The target is a putative 3-methyladenine DNA glycosylase from bacteria, or possibly one domain of it.

Target sequence: MDQRYKKDFYTRDVLSVAPDLVGSFLVRRFEDNRVVKGIITEVEAYRGIEDLASHASKGRTKRTEIMFANGGYAYIYLIYGIHWMLNIVTGAEDNPQAVLVRGVNGFYGPGRLTRHLRIDSSFYGEDLCVSNRLWIEKRKTRPSIKTGPRIGIDYAGEYWAGVPWRFWID

Our starting binder is a helical miniprotein of 76 residues: NEEEEQAANAAEIERLLAELTRRAKGLNPANRKRISHLRHELDMAAGEGLPPKDWVKALREILEVLKRYEREDAAQ

Structure prediction before any mutation:
């Protein structure tokens, strides 16, 4: 697949990967072979153990294990018992970083988009470089990307709540 | 049935989260952070193993804490 991002795209630092994902195509192939492509419109970057907003700040656990892998894997978790959150692992092995997908064209909200695309716990650890059901295809042109603070992370304190690690297009 | 109960609990969780988010905006910054902390710690502690009805119960407890903060803020 010439259009699919490869491993070397994902093994870069999350602050490089995240803005490059905005405008890229999230591709979902269903069991009946229907294919849906959506433009990624909003993401957030979570960067390392030091990032108090990141799950990685709690260290390596069964839940966070995939964050410590080399980039290119999906990290899926259930929040509040009702919403699956899709994250893309980036960076080198043992350097836990991930991009949360917050919006896809027409489906604003991280829980809404995964519900629409039927993304669940079975996608934990999905290798986006080879998967036949979920991957990301290269952006055609760089859009005008806005930046600002991440959403819903006041618990992380003023510094981490304030870093401009949310990236989106209108 | 069991599916209907789980769907009802999921809907109540969404309603409680929206209510917490909306009402927390009216708190002073320190109390807003405390509510954010309680929500985060609940999610981290419960992981993926807590049934929807127990999420409803836990979120209602956080809402009661929020209501106490609202009264405290109003008294100042």
């Amino acid at each position: 697949m010439d259009q699919r991002y490869k491993k070397d795209f994902y093994t870069r630092d999350v602050l490089s990967v995240a803005p490059d994902l905005v405008g890229s195509f999230l591709v979902r192939r269903f069991e009946d072979n229907r294919v849906v492509k959506g433009i990624i419109t909003e993401v957030e970057a979570y960067r390392g153990i030091e990032d108090l907003a990141s799950h990685a700040s709690k260290g390596r656990t069964k839940r966070t294990e995939i964050m410590f892998a080399n980039g290119g894997y999906a990290y899926i978790y259930l929040i509040y018992g009702i919403h699956w959150m899709l994250n893309i692992v980036t960076g080198a092995e043992d350097n836990p970083q991930a991009v949360l997908v917050r919006g896809v064209n027409g489906f604003y909200g991280p829980g809404r988009l995964t519900r629409h695309l039927r993304i669940d716990s079975s996608f934990y650890g999905e290798d986006l470089c080879v998967s036949n059901r979920l991957w990301i295809e290269k952006r055609k042109t760089r859009p005008s990307i806005k930046t600002g603070p991440r959403i819903g992370i006041d618990y992380a304190g003023e510094y981490w709540a304030g870093v401009p690690w949310r990236f989106w297009i209108d | 049935n069991e599916e209907e109960e789980q769907a009802a609990n999921a809907a109540e969780i969404e309603r409680l989260l929206a209510e917490l988010t909306r009402r927390a905006k009216g708190l002073n910054p320190a109390n807003r952070k405390r509510i954010s902390h309680l929500r985060h710690e609940l999610d981290m502690a419960a992981g993926e193993g807590l049934p929807p009805k127990d999420w409803v119960k836990a979120l209602r407890e956080i809402l009661e804490v929020l209501k106490r903060y609202e009264r405290e803020d109003a008294a100042q």

The site has two main parts. One runs from target Y77 to H83, with Y80 in a loop between strands. The other is around target D154 and Y155, and the target's H55, R63 and R115 complete the surface. Every structure and every shift in binding that we discuss is computed, and none is measured. Each step modifies the best design so far, which we call the template.

## Step 1: I13T

We begin in the binder's first helix, where I13 rests against target I82. With I13T on the binder, predicted binding is about level with the template. Threonine still reaches I82, so the smaller side chain seems adequate for that contact. We keep the template as it is.

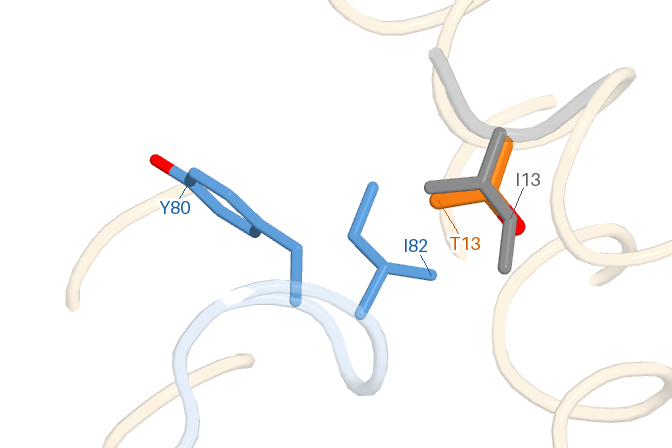
I13T beside target Y80 and I82, with the old side chain in gray, the new one in orange and target residues in blue. Each close-up shows one of several predicted models, with close polar atoms joined by dashes; the text follows the consensus of the predictions, so the two can differ.

## Step 2: K33Q/D43S

In helix 2, binder K33 grazes target D154, Y155 and G157, while D43 lies against target I79 and hydrogen-bonds to the Y80 backbone. Relative to the template, K33Q/D43S strengthens the modelled association.

Q33 stays as peripheral as the lysine. S43 contacts both I79 and Y80, forming a backbone-to-backbone hydrogen bond with the latter. Binder R39 and L42 also gain contact with Y80, and M44 with target H55. A small, uncharged residue at 43 may let the helix settle closer, though we cannot separate the two changes. Both go forward.

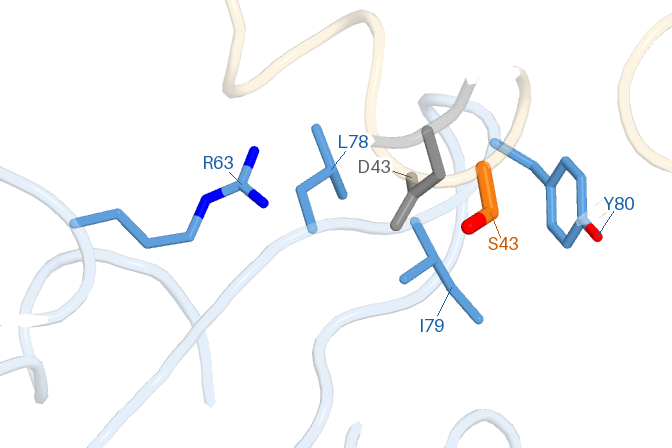
D43S with target R63, L78, I79 and Y80.

## Step 3: R39F

Binder R39, also in helix 2, makes a backbone hydrogen bond to target Y80. Against the target, the R39F form is predicted to perform worse than the template. The ring only brushes Y80, and binder L42 and S43 lose their packing against target Y80 and I79, despite some gains elsewhere. Phenylalanine apparently offers little in return for the hydrogen bond, and R39 stays.

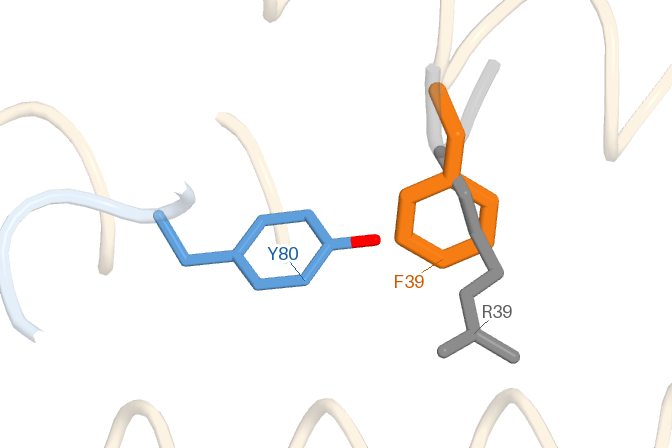
R39F next to target Y80.

## Step 4: G47K

Further along helix 2, binder G47 hydrogen-bonds through its backbone to target R63. Introduced into this binder, G47K is a major setback for predicted binding. The variant cannot be placed reliably, so we have no new contacts to read. A long, positive side chain might both crowd this spot and repel R63. We keep glycine.

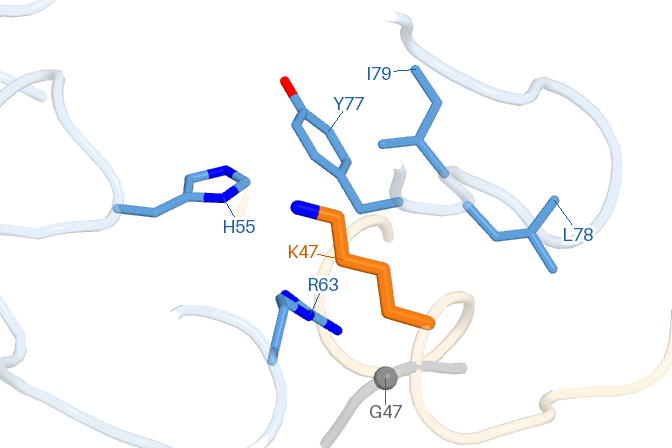
G47K laid onto the earlier design's pose, with target H55, R63, Y77, L78 and I79.

## Step 5: R32N

Toward the other end of that helix, binder R32 forms a salt bridge with target D154. With R32N, computed binding falls far below the template's, and no dependable arrangement of the complex emerges. Asparagine is shorter and neutral, which makes loss of the charge pair a likely cause. Arginine remains.

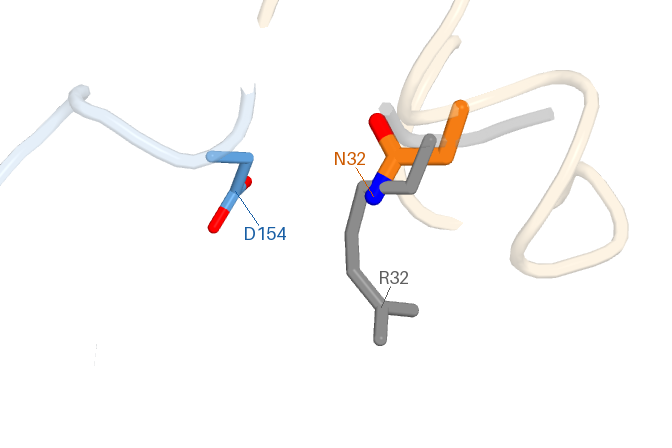
R32N near target D154.

## Step 6: G47A

We return to binder G47, whose backbone bonds to target R63, and add just a methyl group. Relative to the template, G47A weakens the predicted association. Alanine touches R63, but backbone hydrogen bonds disappear from binder S43 to target Y80 and from binder M44 to R63. Even this much bulk seems to shift the helix, and the template is unchanged.

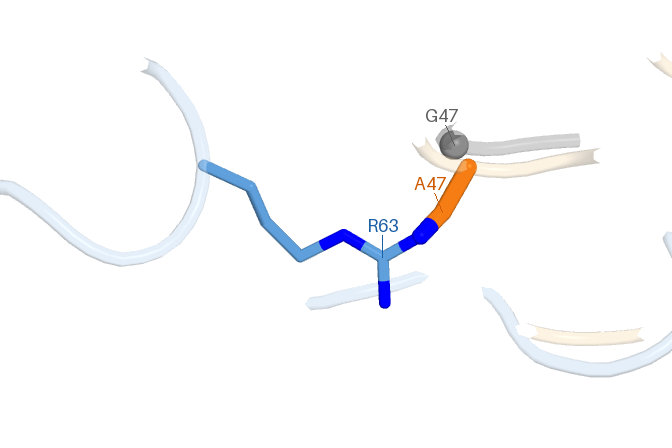
G47A alongside target R63.

## Step 7: L17M

From helix 1, binder L17 leans on target Y80. The L17M form is expected to perform far worse than the template. Its position on the target is uncertain, so contacts cannot tell us why. Methionine is also hydrophobic, but perhaps its longer, more flexible chain fits poorly beside the ring. We set it aside.

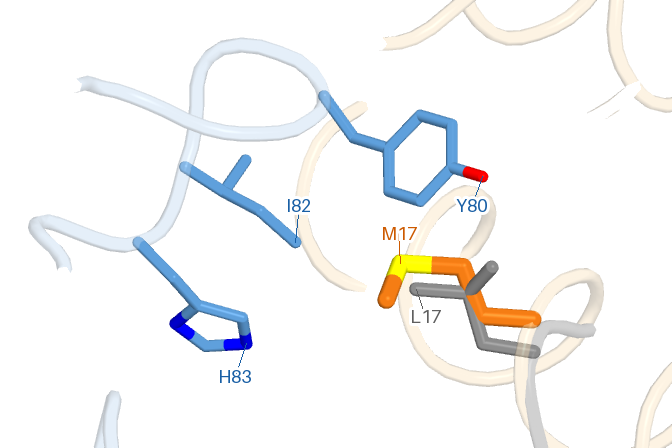
L17M with target Y80, I82 and H83.

## Step 8: W55T

Now to helix 3, where binder W55 lies against target Y80 and G81. Introduced here, W55T is a large improvement for predicted binding.

Threonine itself hardly reaches Y80, so look at the rest of the binder. R39 gains a hydrogen bond to Y80, A46 settles against that same tyrosine, and M44 meets target Y77, while some other packing is lost. The bulky tryptophan may have been keeping helix 2 from a better fit. T55 enters the template.

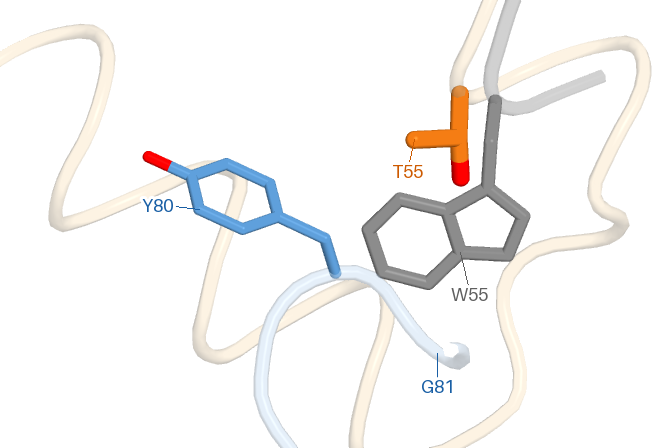
W55T beside target Y80 and G81.

## Step 9: P29K/S43A

In helix 2, binder P29 has no lasting contact with the target, while S43 touches target Y80 and shares a backbone hydrogen bond with it. With P29K/S43A on the binder, modelled binding is essentially flat.

K29 forms a salt bridge with target E158, but the one between binder R32 and target D154 is lost. A43 preserves the Y80 contacts and adds target I79. The gains and losses may simply cancel, and neither change goes forward.

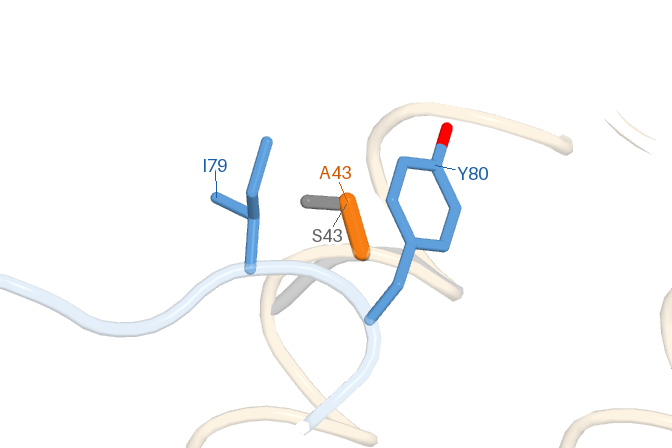
S43A with target I79 and Y80.

## Step 10: L17V

Binder L17, still against target Y80, now becomes valine. Relative to the template, L17V strengthens the computed association. Valine keeps that contact, while binder I13 gains Y80 and E14 gains target I82, although R39's backbone bond and L42's packing to Y80 are lost. A shorter, branched side chain plausibly lets helix 1 draw closer, which would also fit the methionine result. We carry V17 forward.

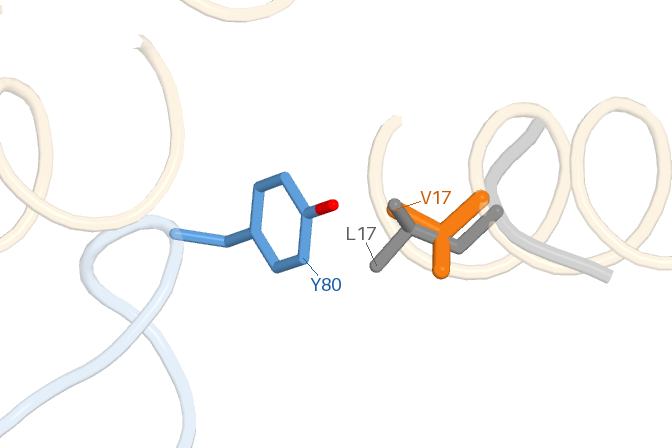
L17V next to target Y80.

## Step 11: R39M/S43D

Binder R39 and S43 both hydrogen-bond to target Y80, and the serine also rests against it. The R39M/S43D form is predicted to perform worse than the template.

Both new residues still touch and hydrogen-bond to Y80. However, binder I13 loses Y80, and E14 loses target I82 and its salt bridge with target R115. The cost may therefore fall on helix 1, though we cannot assign it to either change alone. The template stands.

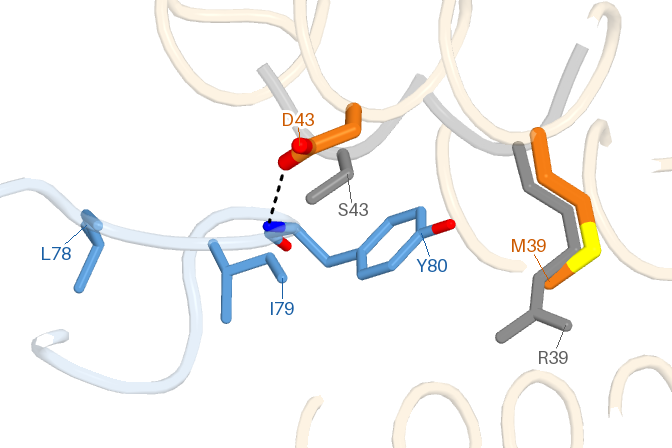
R39M/S43D with target L78, I79 and Y80.

## Step 12: H40W

In the middle of helix 2, binder H40 sits against target Y155. Introduced into this binder, H40W is a setback for predicted binding. Tryptophan retains Y155 and adds target H55, and binder S43 picks up target I79. These added contacts do not explain the decline. We keep histidine.

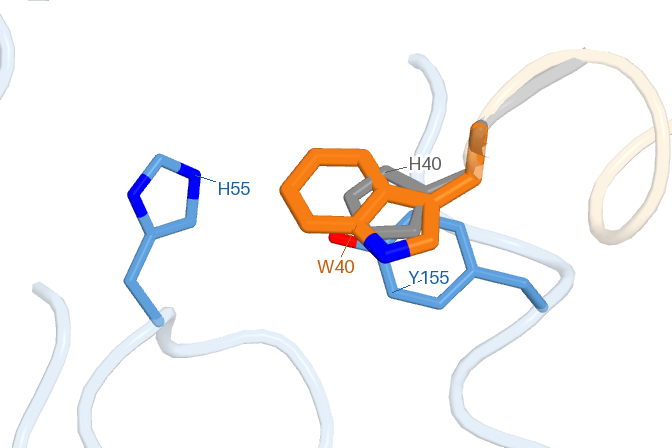
H40W with target H55 and Y155.

## Step 13: R32H

Binder R32 now lies along target D154 as well as pairing with its charge. With R32H, predicted binding drops far below the template's. Histidine still touches D154 but makes no salt bridge, and the bridge from binder E14 to target R115 also goes. As with asparagine, a shorter, largely uncharged side chain seems unable to stand in for arginine, which stays.

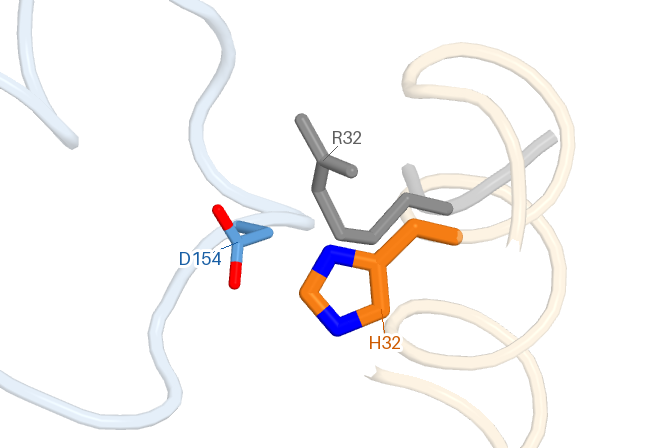
R32H near target D154.

## Step 14: Q33K/G47D

Binder Q33 now contacts target Y155, while G47 just skims target L78, Y80 and G81. Relative to the template, Q33K/G47D greatly weakens the modelled association.

D47 makes a salt bridge with target R63 and a hydrogen bond to the L78 backbone. Yet binder S43 loses its backbone-to-backbone bond with Y80, as it did with G47A, and K33 makes only glancing contact. Crowding at 47 is a reasonable suspect, though the lysine may contribute. Neither is kept.

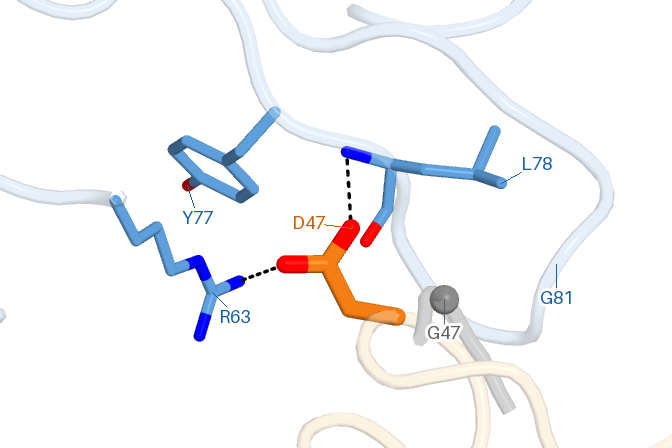
G47D among target R63, Y77, L78 and G81.

## Step 15: S43F

Binder S43 nestles against target Y80 and hydrogen-bonds to its backbone. The S43F form is expected to perform far worse than the template, and it yields no trustworthy placement on the target. Where two backbones approach this closely, there is probably no room for an aromatic ring. Serine remains.

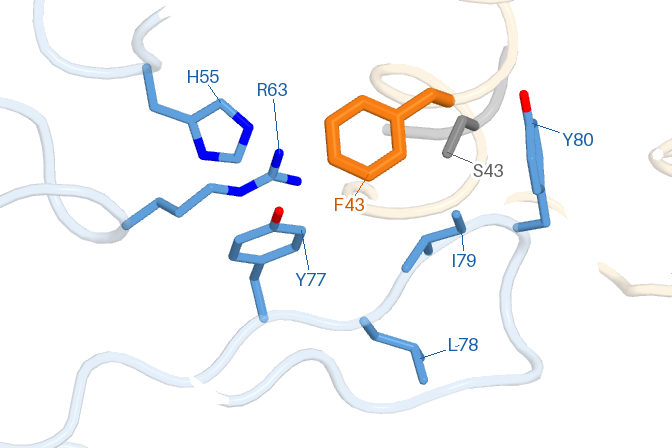
S43F with target H55, R63, Y77, L78, I79 and Y80.

## Step 16: T55S

Binder T55 only brushes target Y80, and serine removes one methyl group from it. Introduced here, T55S is a severe setback for computed binding. Serine brushes Y80 too, and binder L42 gains contact with that ring, so the contacts leave the loss unexplained. The methyl might support local packing, but that is a guess. We retain threonine.

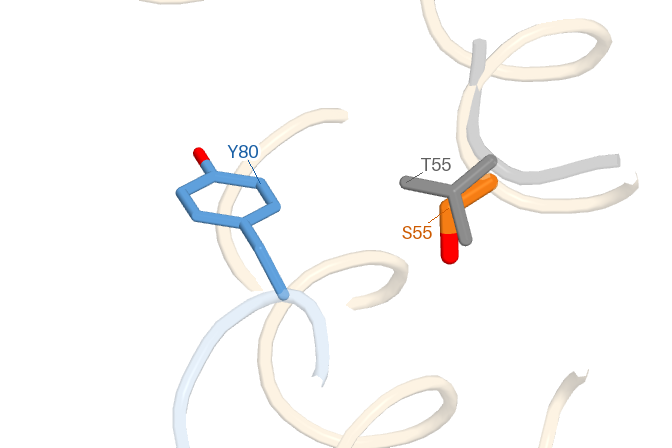
T55S beside target Y80.

## Step 17: P52L

Binder P52, early in helix 3, makes no consistent contact with the target. With P52L on the binder, predicted binding rises above the template's. Leucine reaches target G81 and I82, while binder E14 and R32 give up packing against target I82 and D154, respectively. The new hydrophobic contact probably outweighs those losses, and L52 joins the template.

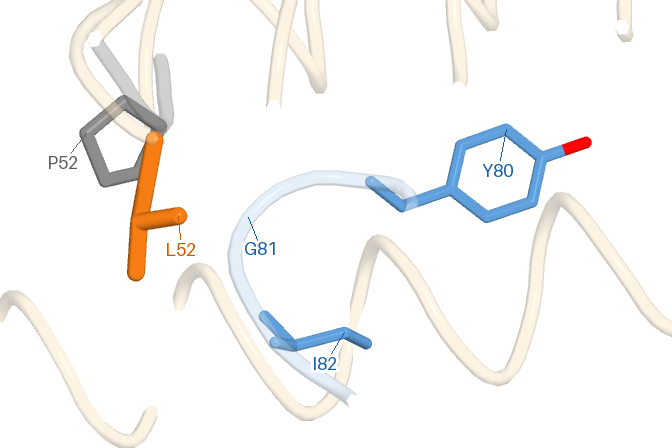
P52L with target Y80, G81 and I82.

## Step 18: I13T

We revisit I13T, with binder I13 now touching both target Y80 and I82. Relative to this template, the change weakens the predicted association. Threonine holds on to I82 but loses Y80. In step 1 there was no Y80 contact to lose, which likely explains why the same change was neutral then. Isoleucine stays.

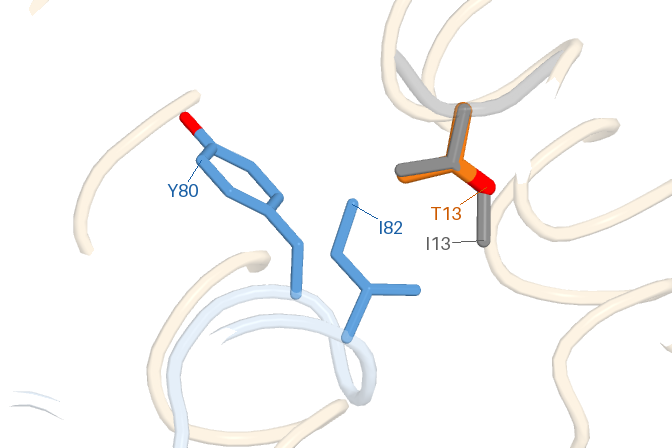
I13T alongside target Y80 and I82.

## What this target wants

The best design overall comes from step 17. It carries L17V/K33Q/D43S/P52L/W55T and is predicted to bind far better than the start, with a confidently modelled interface.

Final sequence: NEEEEQAANAAEIERLVAELTRRAKGLNPANRQRISHLRHELSMAAGEGLPLKDTVKALREILEVLKRYEREDAAQ

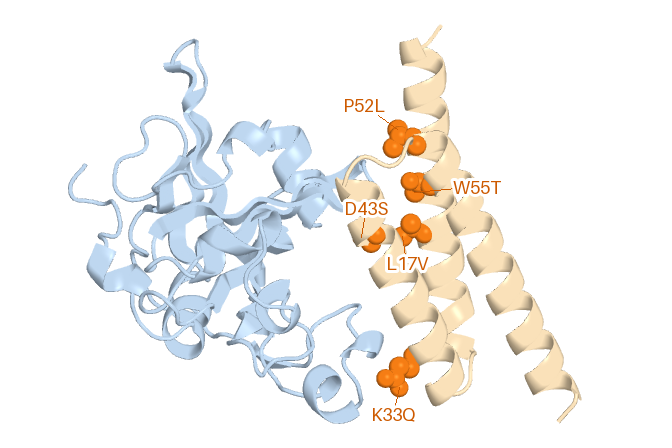
The whole final complex, with the target in pale blue, the binder in pale orange and side chains that differ from the start as orange spheres.

The predictions favor a binder that surrounds target Y80 from all three helices. Binder I13, V17, S43, A46, T55 and L59 pack around it, and R39 adds a hydrogen bond. Size matters here: isoleucine is preferred at 13, valine over longer chains at 17, and threonine over both tryptophan and serine at 55. Leucine at 52 extends the surface to target G81 and I82, while binder E14 meets target H83.

Along helix 2, the predictions favor a small, neutral residue at 43 and glycine at 47, apparently so that the backbones can stay close. Nearby, binder M44 fits among target H55, R63, Y77 and I79, and binder E48 pairs with R63, though neither is varied here. At the other patch, the preference is for arginine at 32 to pair with target D154 and histidine at 40 against target Y155, with binder S36 hydrogen-bonding to the backbone of both target residues.

The predictions argue against any side chain at binder position 47, bulky hydrophobic rings at 39, 40 or 43, and short, neutral residues at 32. An extra contact, even a salt bridge, is a poor trade if it unsettles the fit around target Y80.